User: The target is an HTH cro/C1-type domain-containing protein from Chitinophaga, possibly just one domain of it.

Target sequence: MNTSEVVEIIRTTLELSKQEMSNLLGIPGKRYARYESGVLIPDDFFYERMETLYGINMQPPGIVFIQPEKLKPAVYEQLRRLLL

Starting antibody Fv, with heavy (HC) and light (LC) chains each numbered sequentially: VH: QVQLPESGPRLVKPSETLSLTCSVSGESISNPYDYYTWIRQHPGKGLEWIGNIYGSGDTAYSPSLKTRLTISIDTSKNQFYLRLNSATAADTAVYYCARLGVPTTIRPGSSDGKNVWGQGTTVTVSS VL: DIVMTQSPLSLPVTPGEPASISCRSSQSFPNKRSSRVIDWYLQKPGQSPQLLIYLGSRRASGVPDRFSGSGSGTYFTLKISRVEAEDVGVYYCMQLLKFPRTFGQGTKVEIK

Model: All structures and binding effects discussed here are predicted by computation rather than measured in a laboratory.

User: What happens with LC arginine 101 to serine, in CDR-L3?

Model: Computed binding goes down, so the starting design remains the running best. LC Arg101 forms a salt bridge with target Glu77 and a hydrogen bond with Gln78. The variant cannot be placed reliably, but short, neutral serine presumably cannot replace that charge pairing.

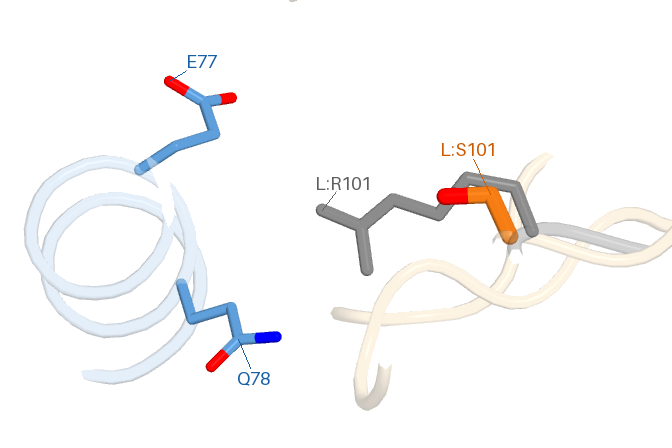
LC arginine 101 to serine near target Glu77 and Gln78, with the old side chain gray, the new one orange and target residues blue. Dashes in these pictures mark polar contacts in a single prediction; the text goes by what most predictions agree on, which may be fewer bonds.

User: What about HC tyrosine 33 to lysine, tyrosine 54 to tryptophan and serine 56 to aspartate, with LC leucine 55 to tryptophan?

Model: The modelled interface deteriorates sharply. In the running best, HC Tyr33 rests on target Pro68, HC Tyr54 covers Pro73 and Ala74 and hydrogen-bonds to Glu77, HC Ser56 grazes Pro73, and LC Leu55 meets Arg81. The larger tryptophans may crowd these sites, but the new arrangement is uncertain and no mutation is isolated.

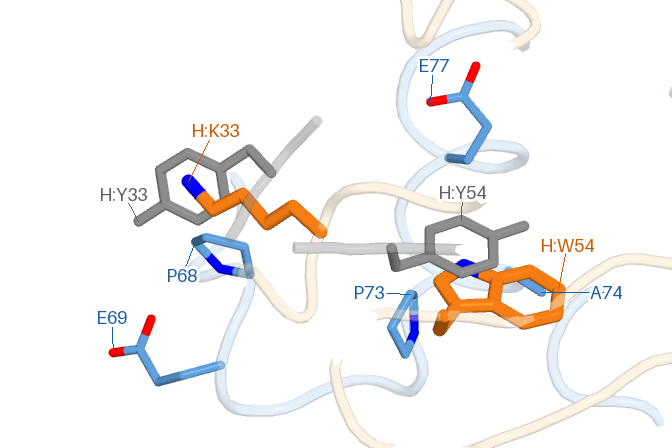
HC tyrosine 54 to tryptophan and tyrosine 33 to lysine, near target Pro68, Pro73, Ala74 and Glu77.

User: And HC tyrosine 33 to aspartate alone, in CDR-H1?

Model: Computed binding stays about level, and the running best is unchanged. The ring's contact with target Pro68 gives way to faint contact with Pro68 and Tyr76, suggesting that the ring contributes little in this design.

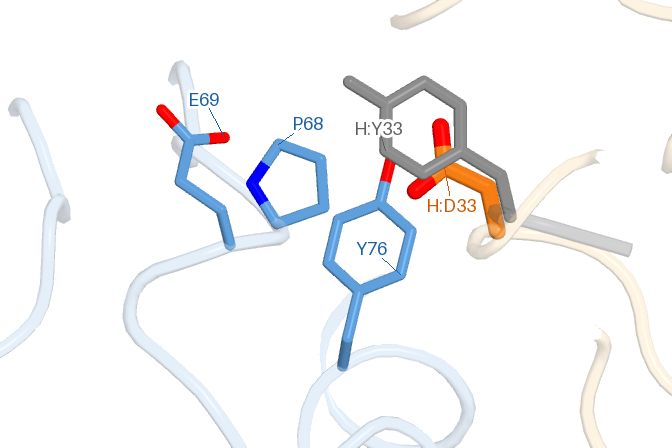
HC tyrosine 33 to aspartate, beside target Pro68, Glu69 and Tyr76.

User: How about HC tyrosine 35 to histidine, tyrosine 54 to methionine and threonine 105 to methionine, plus LC lysine 32 to isoleucine?

Model: This variant comes out behind in the prediction. Both tyrosines hydrogen-bond to target Glu77, HC Thr105 hydrogen-bonds to the Leu84 backbone, and LC Lys32 lies against Glu5. Losing polar groups could matter, though no dependable structure shows which change is responsible.

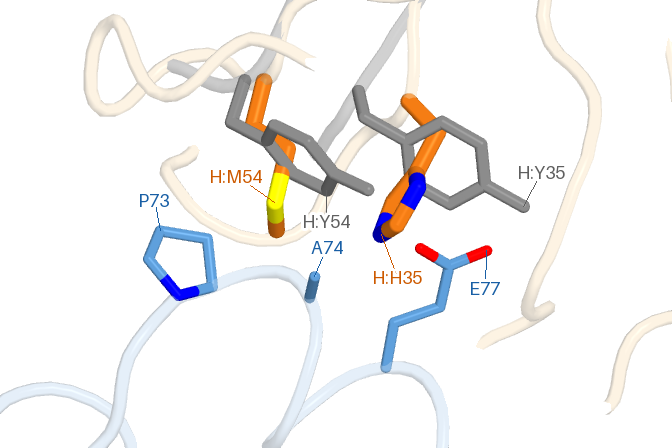
HC tyrosine 54 to methionine and tyrosine 35 to histidine, overlaid on the earlier pose near target Pro73, Ala74 and Glu77.

User: What if the LC takes arginine 33 to isoleucine, isoleucine 38 to valine, leucine 55 to methionine and arginine 101 to serine?

Model: The predicted effect is strongly negative. LC Arg33 touches target Met1, Ile9 and Leu82 and hydrogen-bonds to the Leu82 backbone, which isoleucine's side chain cannot do. LC Ile38 and Leu55 border Arg81. The serine is already unfavorable alone, and the other mutations may add to that, but their placement is unresolved.

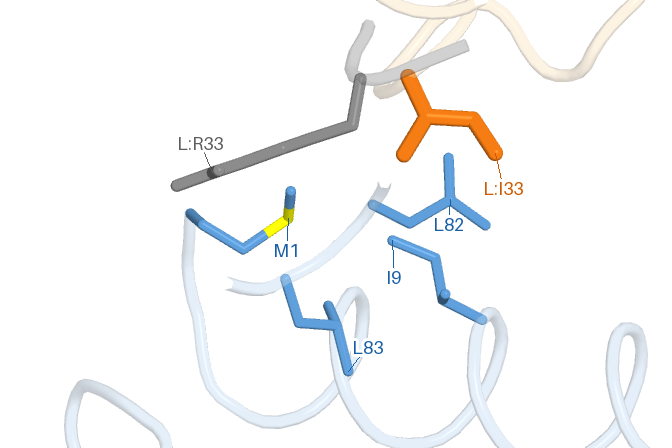
LC arginine 33 to isoleucine, overlaid on the earlier pose near target Met1, Ile9 and Leu82.

User: What does HC alanine 60 to tyrosine do, in CDR-H2?

Model: The modelled interface improves, and this becomes the running best. Alanine has no lasting contact with the target, whereas tyrosine reaches Ala74 on a helix. Covering that small nonpolar side chain plausibly explains the gain, which comes despite LC Arg101 losing its hydrogen bond to target Gln78.

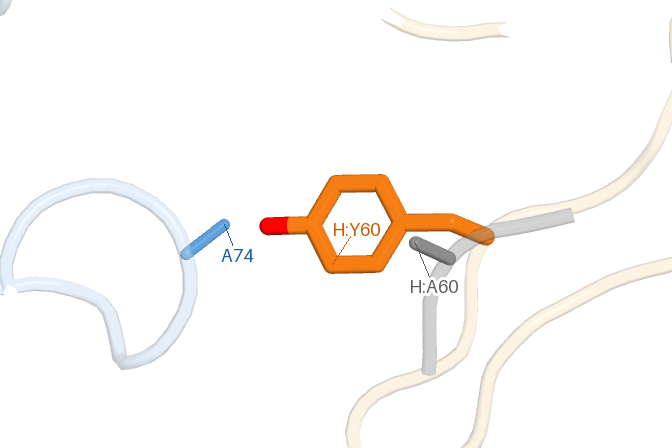
HC alanine 60 to tyrosine, beside target Ala74.

User: On that background, what about LC arginine 33 to lysine, arginine 36 to asparagine, valine 37 to leucine and leucine 96 to valine?

Model: Computed binding goes down steeply. In the running best, LC Arg36 hydrogen-bonds to the backbone of target Arg81 and Leu84, LC Arg33 and Val37 engage Leu82, and LC Leu96 meets Gln78 and Arg81. Asparagine may be too short to replace LC Arg36, although no trustworthy pose confirms this.

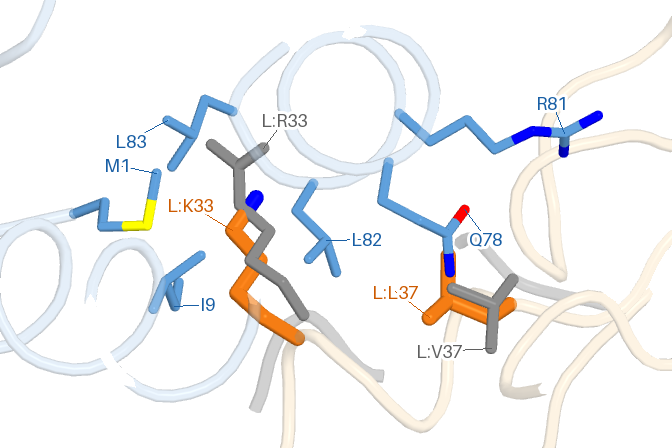
LC arginine 33 to lysine and valine 37 to leucine, near target Met1, Ile9, Gln78, Arg81 and Leu82.

User: And HC threonine 105 to isoleucine, with LC arginine 36 to tyrosine, aspartate 39 to valine and leucine 97 to isoleucine?

Model: It comes out far behind in the prediction, with no clear placement. HC Thr105 now rests against target Leu84, and the LC Leu97 backbone bonds to Gln78. Those two substitutions are milder than replacing LC Arg36 and Asp39, the salt-bridge partner of target Arg81, so disruption around Arg81 is a plausible cause.

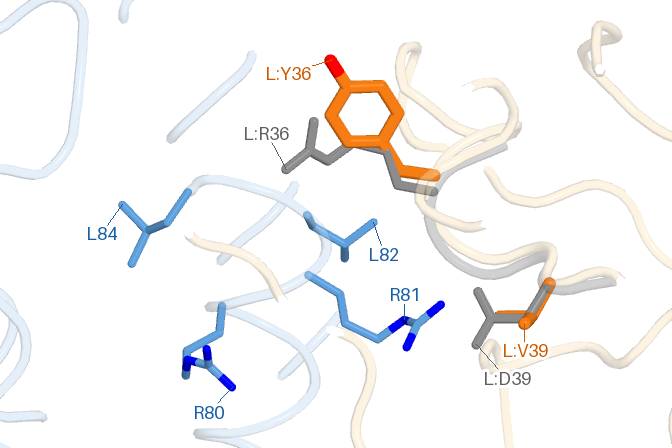
LC arginine 36 to tyrosine and aspartate 39 to valine, overlaid on the earlier pose near target Arg80, Arg81, Leu82 and Leu84.

User: How do HC tyrosine 33 to alanine and serine 56 to aspartate fare with LC aspartate 39 to proline and leucine 97 to arginine?

Model: The predicted effect is heavily negative. In this running best, HC Tyr33 spreads across target Pro68, Glu69, Pro73 and Tyr76, a patch alanine is too small to cover. Proline also removes the charge that pairs with target Arg81. Either could contribute, but the variant's geometry is too uncertain to say.

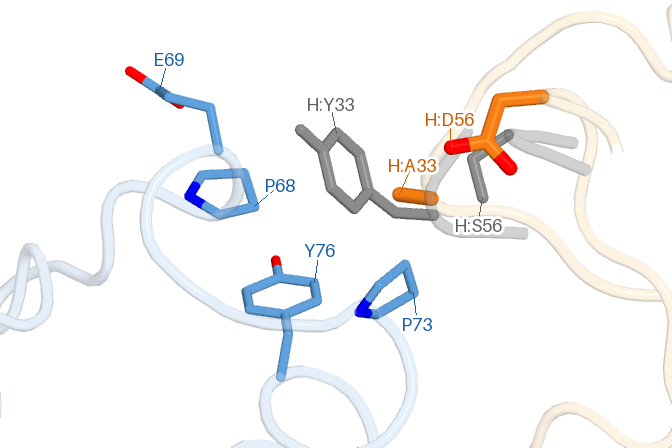
HC tyrosine 33 to alanine and serine 56 to aspartate, overlaid on the earlier pose near target Pro68, Glu69, Pro73 and Tyr76.

User: What about LC valine 37 to leucine by itself, in CDR-L1?

Model: The modelled interface deteriorates. Valine touches target Leu82, while leucine also reaches Gln78 and Arg81, and HC Tyr35, Leu100 and Val102 gain contacts with Arg81. However, LC Lys32 loses a salt bridge to target Glu5, LC Asn31 leaves Ile9, and HC Thr105 leaves Leu84. In this setting, the losses apparently outweigh the gains.

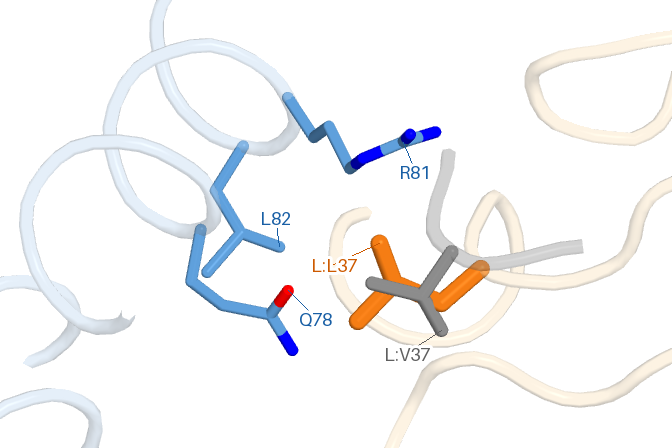
LC valine 37 to leucine, beside target Gln78, Arg81 and Leu82.

User: And HC tyrosine 60 to glutamate and leucine 100 to glutamate, with LC arginine 33 to lysine and arginine 36 to asparagine?

Model: Computed binding goes down a long way. The variant gives up the ring over target Ala74 and both arginines that bond to the target's C-terminal backbone. It also adds charge at HC Leu100, which has no stable target contact. Without a credible pose, these effects cannot be separated.

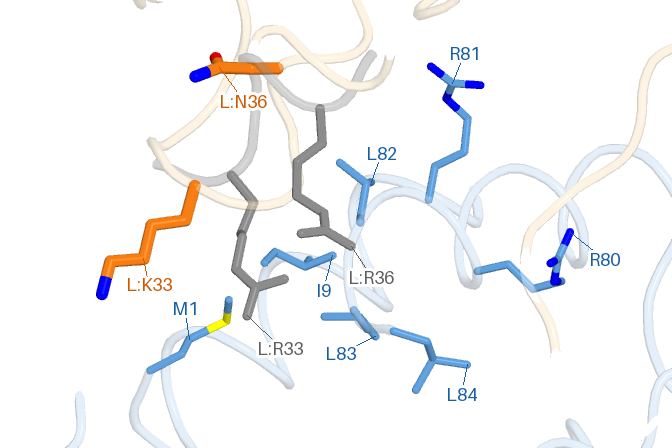
LC arginine 33 to lysine and arginine 36 to asparagine, overlaid on the earlier pose near target Met1, Ile9, Arg81, Leu82 and Leu84.

User: What happens with HC threonine 105 to glycine and serine 110 to glycine, plus LC arginine 33 to lysine and valine 37 to asparagine?

Model: The predicted effect is negative. LC Lys33 keeps target Met1 but loses Ile9 and the Leu82 backbone bond. LC Asn37 trades contact with Leu82 for a hydrogen bond to Gln78, which the LC Leu97 backbone releases. HC Gly105 leaves Leu84, HC Thr104 loses its packing against Arg80, and HC position 110 stays uninvolved. A looser hold on the target's C-terminal end may be the cost.

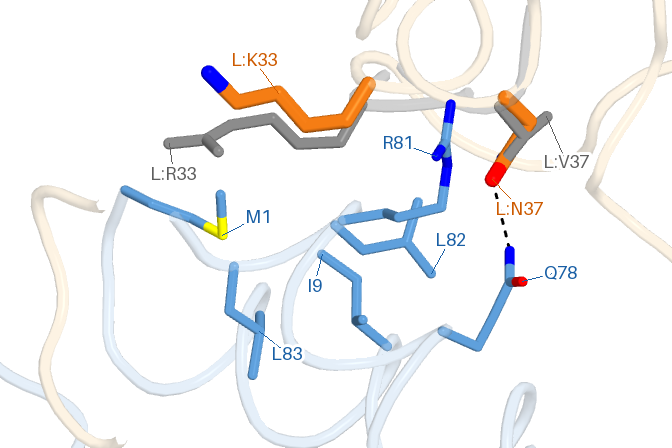
LC arginine 33 to lysine and valine 37 to asparagine, near target Met1, Ile9, Gln78 and Leu82.

User: What about LC arginine 33 to proline alone?

Model: It comes out behind in the prediction. Proline still meets target Met1 but misses Ile9 and cannot donate a hydrogen bond to the Leu82 backbone. LC Lys32 loses its salt bridge to Glu5, and LC Arg36 and HC Thr105 let go of Leu84, suggesting a wider disturbance. LC Arg101 regains its bond to Gln78, apparently too little to compensate.

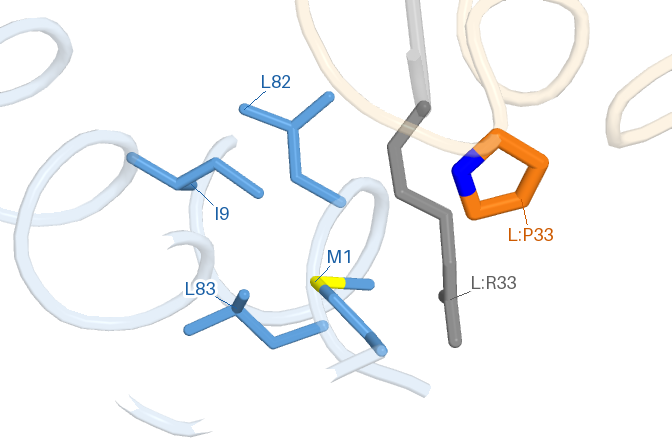
LC arginine 33 to proline, near target Met1, Ile9 and Leu82.

User: And HC tyrosine 33 to arginine and valine 102 to aspartate, with LC valine 37 to leucine and arginine 58 to methionine?

Model: The modelled interface deteriorates severely, leaving the variant's position in doubt. Arginine may suit the target's Pro68, Pro73 and Tyr76 patch less well than a ring does. HC Val102 only brushes target Arg80 and Arg81, and LC Arg58 has no persistent contact, so the contacts say little about those mutations.

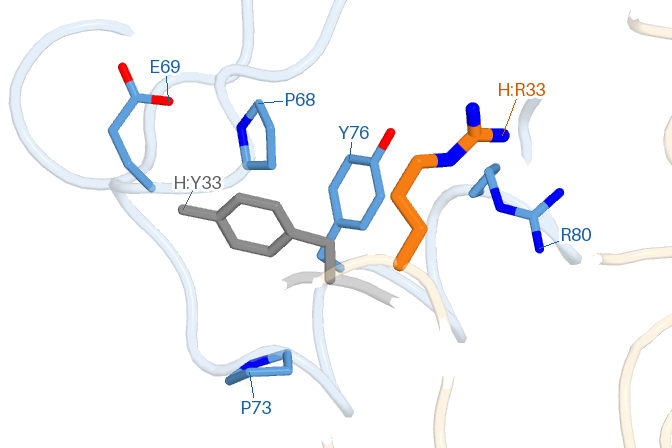
HC tyrosine 33 to arginine, near target Pro68, Glu69, Pro73, Tyr76 and Arg80.

User: How about HC tyrosine 33 to glycine, tyrosine 35 to arginine and serine 56 to glutamate, with LC valine 37 to serine?

Model: This variant comes out far behind in the prediction. HC Arg35 could in principle pair with target Glu77, but no convincing pose emerges. Glycine and serine remove the nonpolar bulk facing target Pro68 and Leu82, respectively, which may be part of the reason.

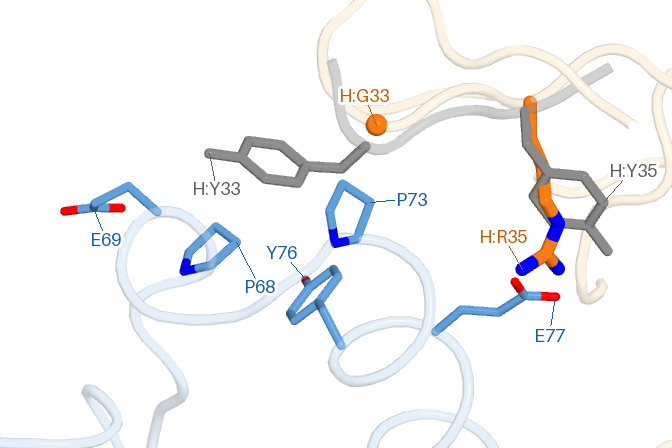
HC tyrosine 33 to glycine and tyrosine 35 to arginine, overlaid on the earlier pose near target Pro68, Pro73, Tyr76 and Glu77.

User: What about HC tyrosine 33 to phenylalanine and tyrosine 35 to aspartate, with LC arginine 33 to asparagine and valine 37 to leucine?

Model: Computed binding goes up substantially, making this the running best. HC Phe33 still covers target Pro68, Glu69, Pro73 and Tyr76, without the hydroxyl that bonded to the Glu69 backbone. LC Asn33 gives up Ile9 but keeps Met1 and the Leu82 backbone bond, and also nestles against Leu82. LC Leu37 spans Gln78, Arg81 and Leu82, while HC Val102 settles against Arg81.

Yet HC Asp35 replaces a hydrogen bond to target Glu77 with a nearby like charge, LC Leu96 and Leu97 lose their backbone bonds to Gln78, and HC Thr105 leaves Leu84. The contacts do not fully explain the gain, and no single mutation earns the credit. Since LC Leu37 is unfavorable alone, its effect may depend on its neighbors.

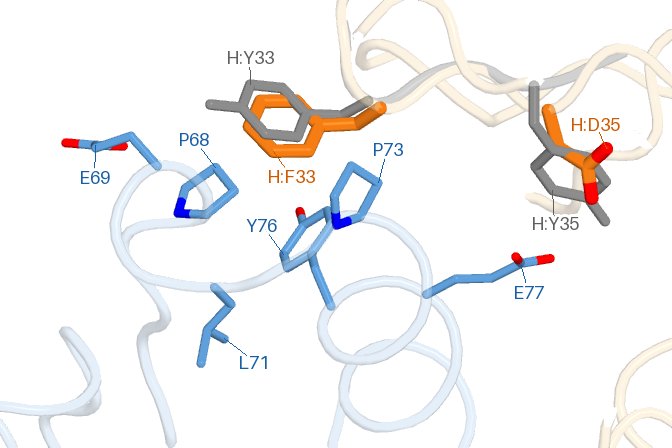
HC tyrosine 33 to phenylalanine and tyrosine 35 to aspartate, near target Pro68, Glu69, Pro73, Tyr76 and Glu77.

User: Which design is best overall?

Model: The one carrying HC Phe33, Asp35 and Tyr60 with LC Asn33 and Leu37. It comes out far ahead of the start in the prediction, with moderate confidence in its modelled interface.

Its sequence is: VH: QVQLPESGPRLVKPSETLSLTCSVSGESISNPFDDYTWIRQHPGKGLEWIGNIYGSGDTYYSPSLKTRLTISIDTSKNQFYLRLNSATAADTAVYYCARLGVPTTIRPGSSDGKNVWGQGTTVTVSS VL: DIVMTQSPLSLPVTPGEPASISCRSSQSFPNKNSSRLIDWYLQKPGQSPQLLIYLGSRRASGVPDRFSGSGSGTYFTLKISRVEAEDVGVYYCMQLLKFPRTFGQGTKVEIK

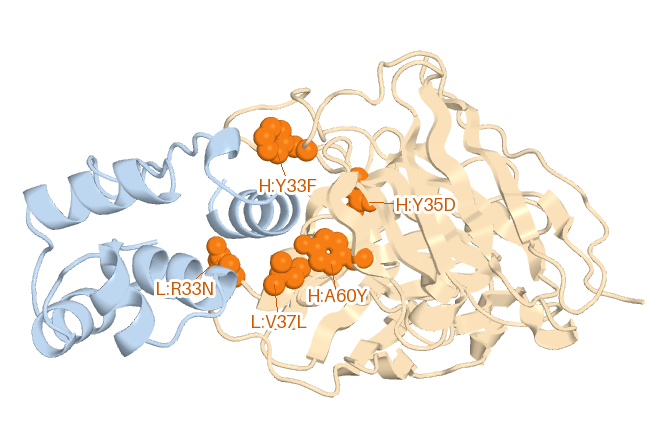
The whole final complex, with the target pale blue, the binder pale orange and side chains that differ from the start as orange spheres.

User: What does this target want from a binder?

Model: The predictions favor covering the target's helical surface from Pro68 to Leu82, while also reaching Leu84 and the N-terminal Met1, Glu5 and Ile9. Aromatic rings at HC 33, 54 and 60 suit the patch around Pro68, Pro73, Ala74 and Tyr76, with the clearest evidence for HC Tyr60.

The best model pairs LC Arg101 with target Glu77, LC Asp39 with Arg81, and LC Lys32 with Glu5. It uses hydrogen-bond donors, LC Asn33 and Arg36, against the C-terminal backbone, and a nonpolar side chain at LC 37 against Leu82.

The predictions argue against serine at LC 101, proline at LC 33, and leucine at LC 37 without accompanying changes. Replacing LC Arg36 or Asp39 also looks risky, though that evidence comes only from combined mutations.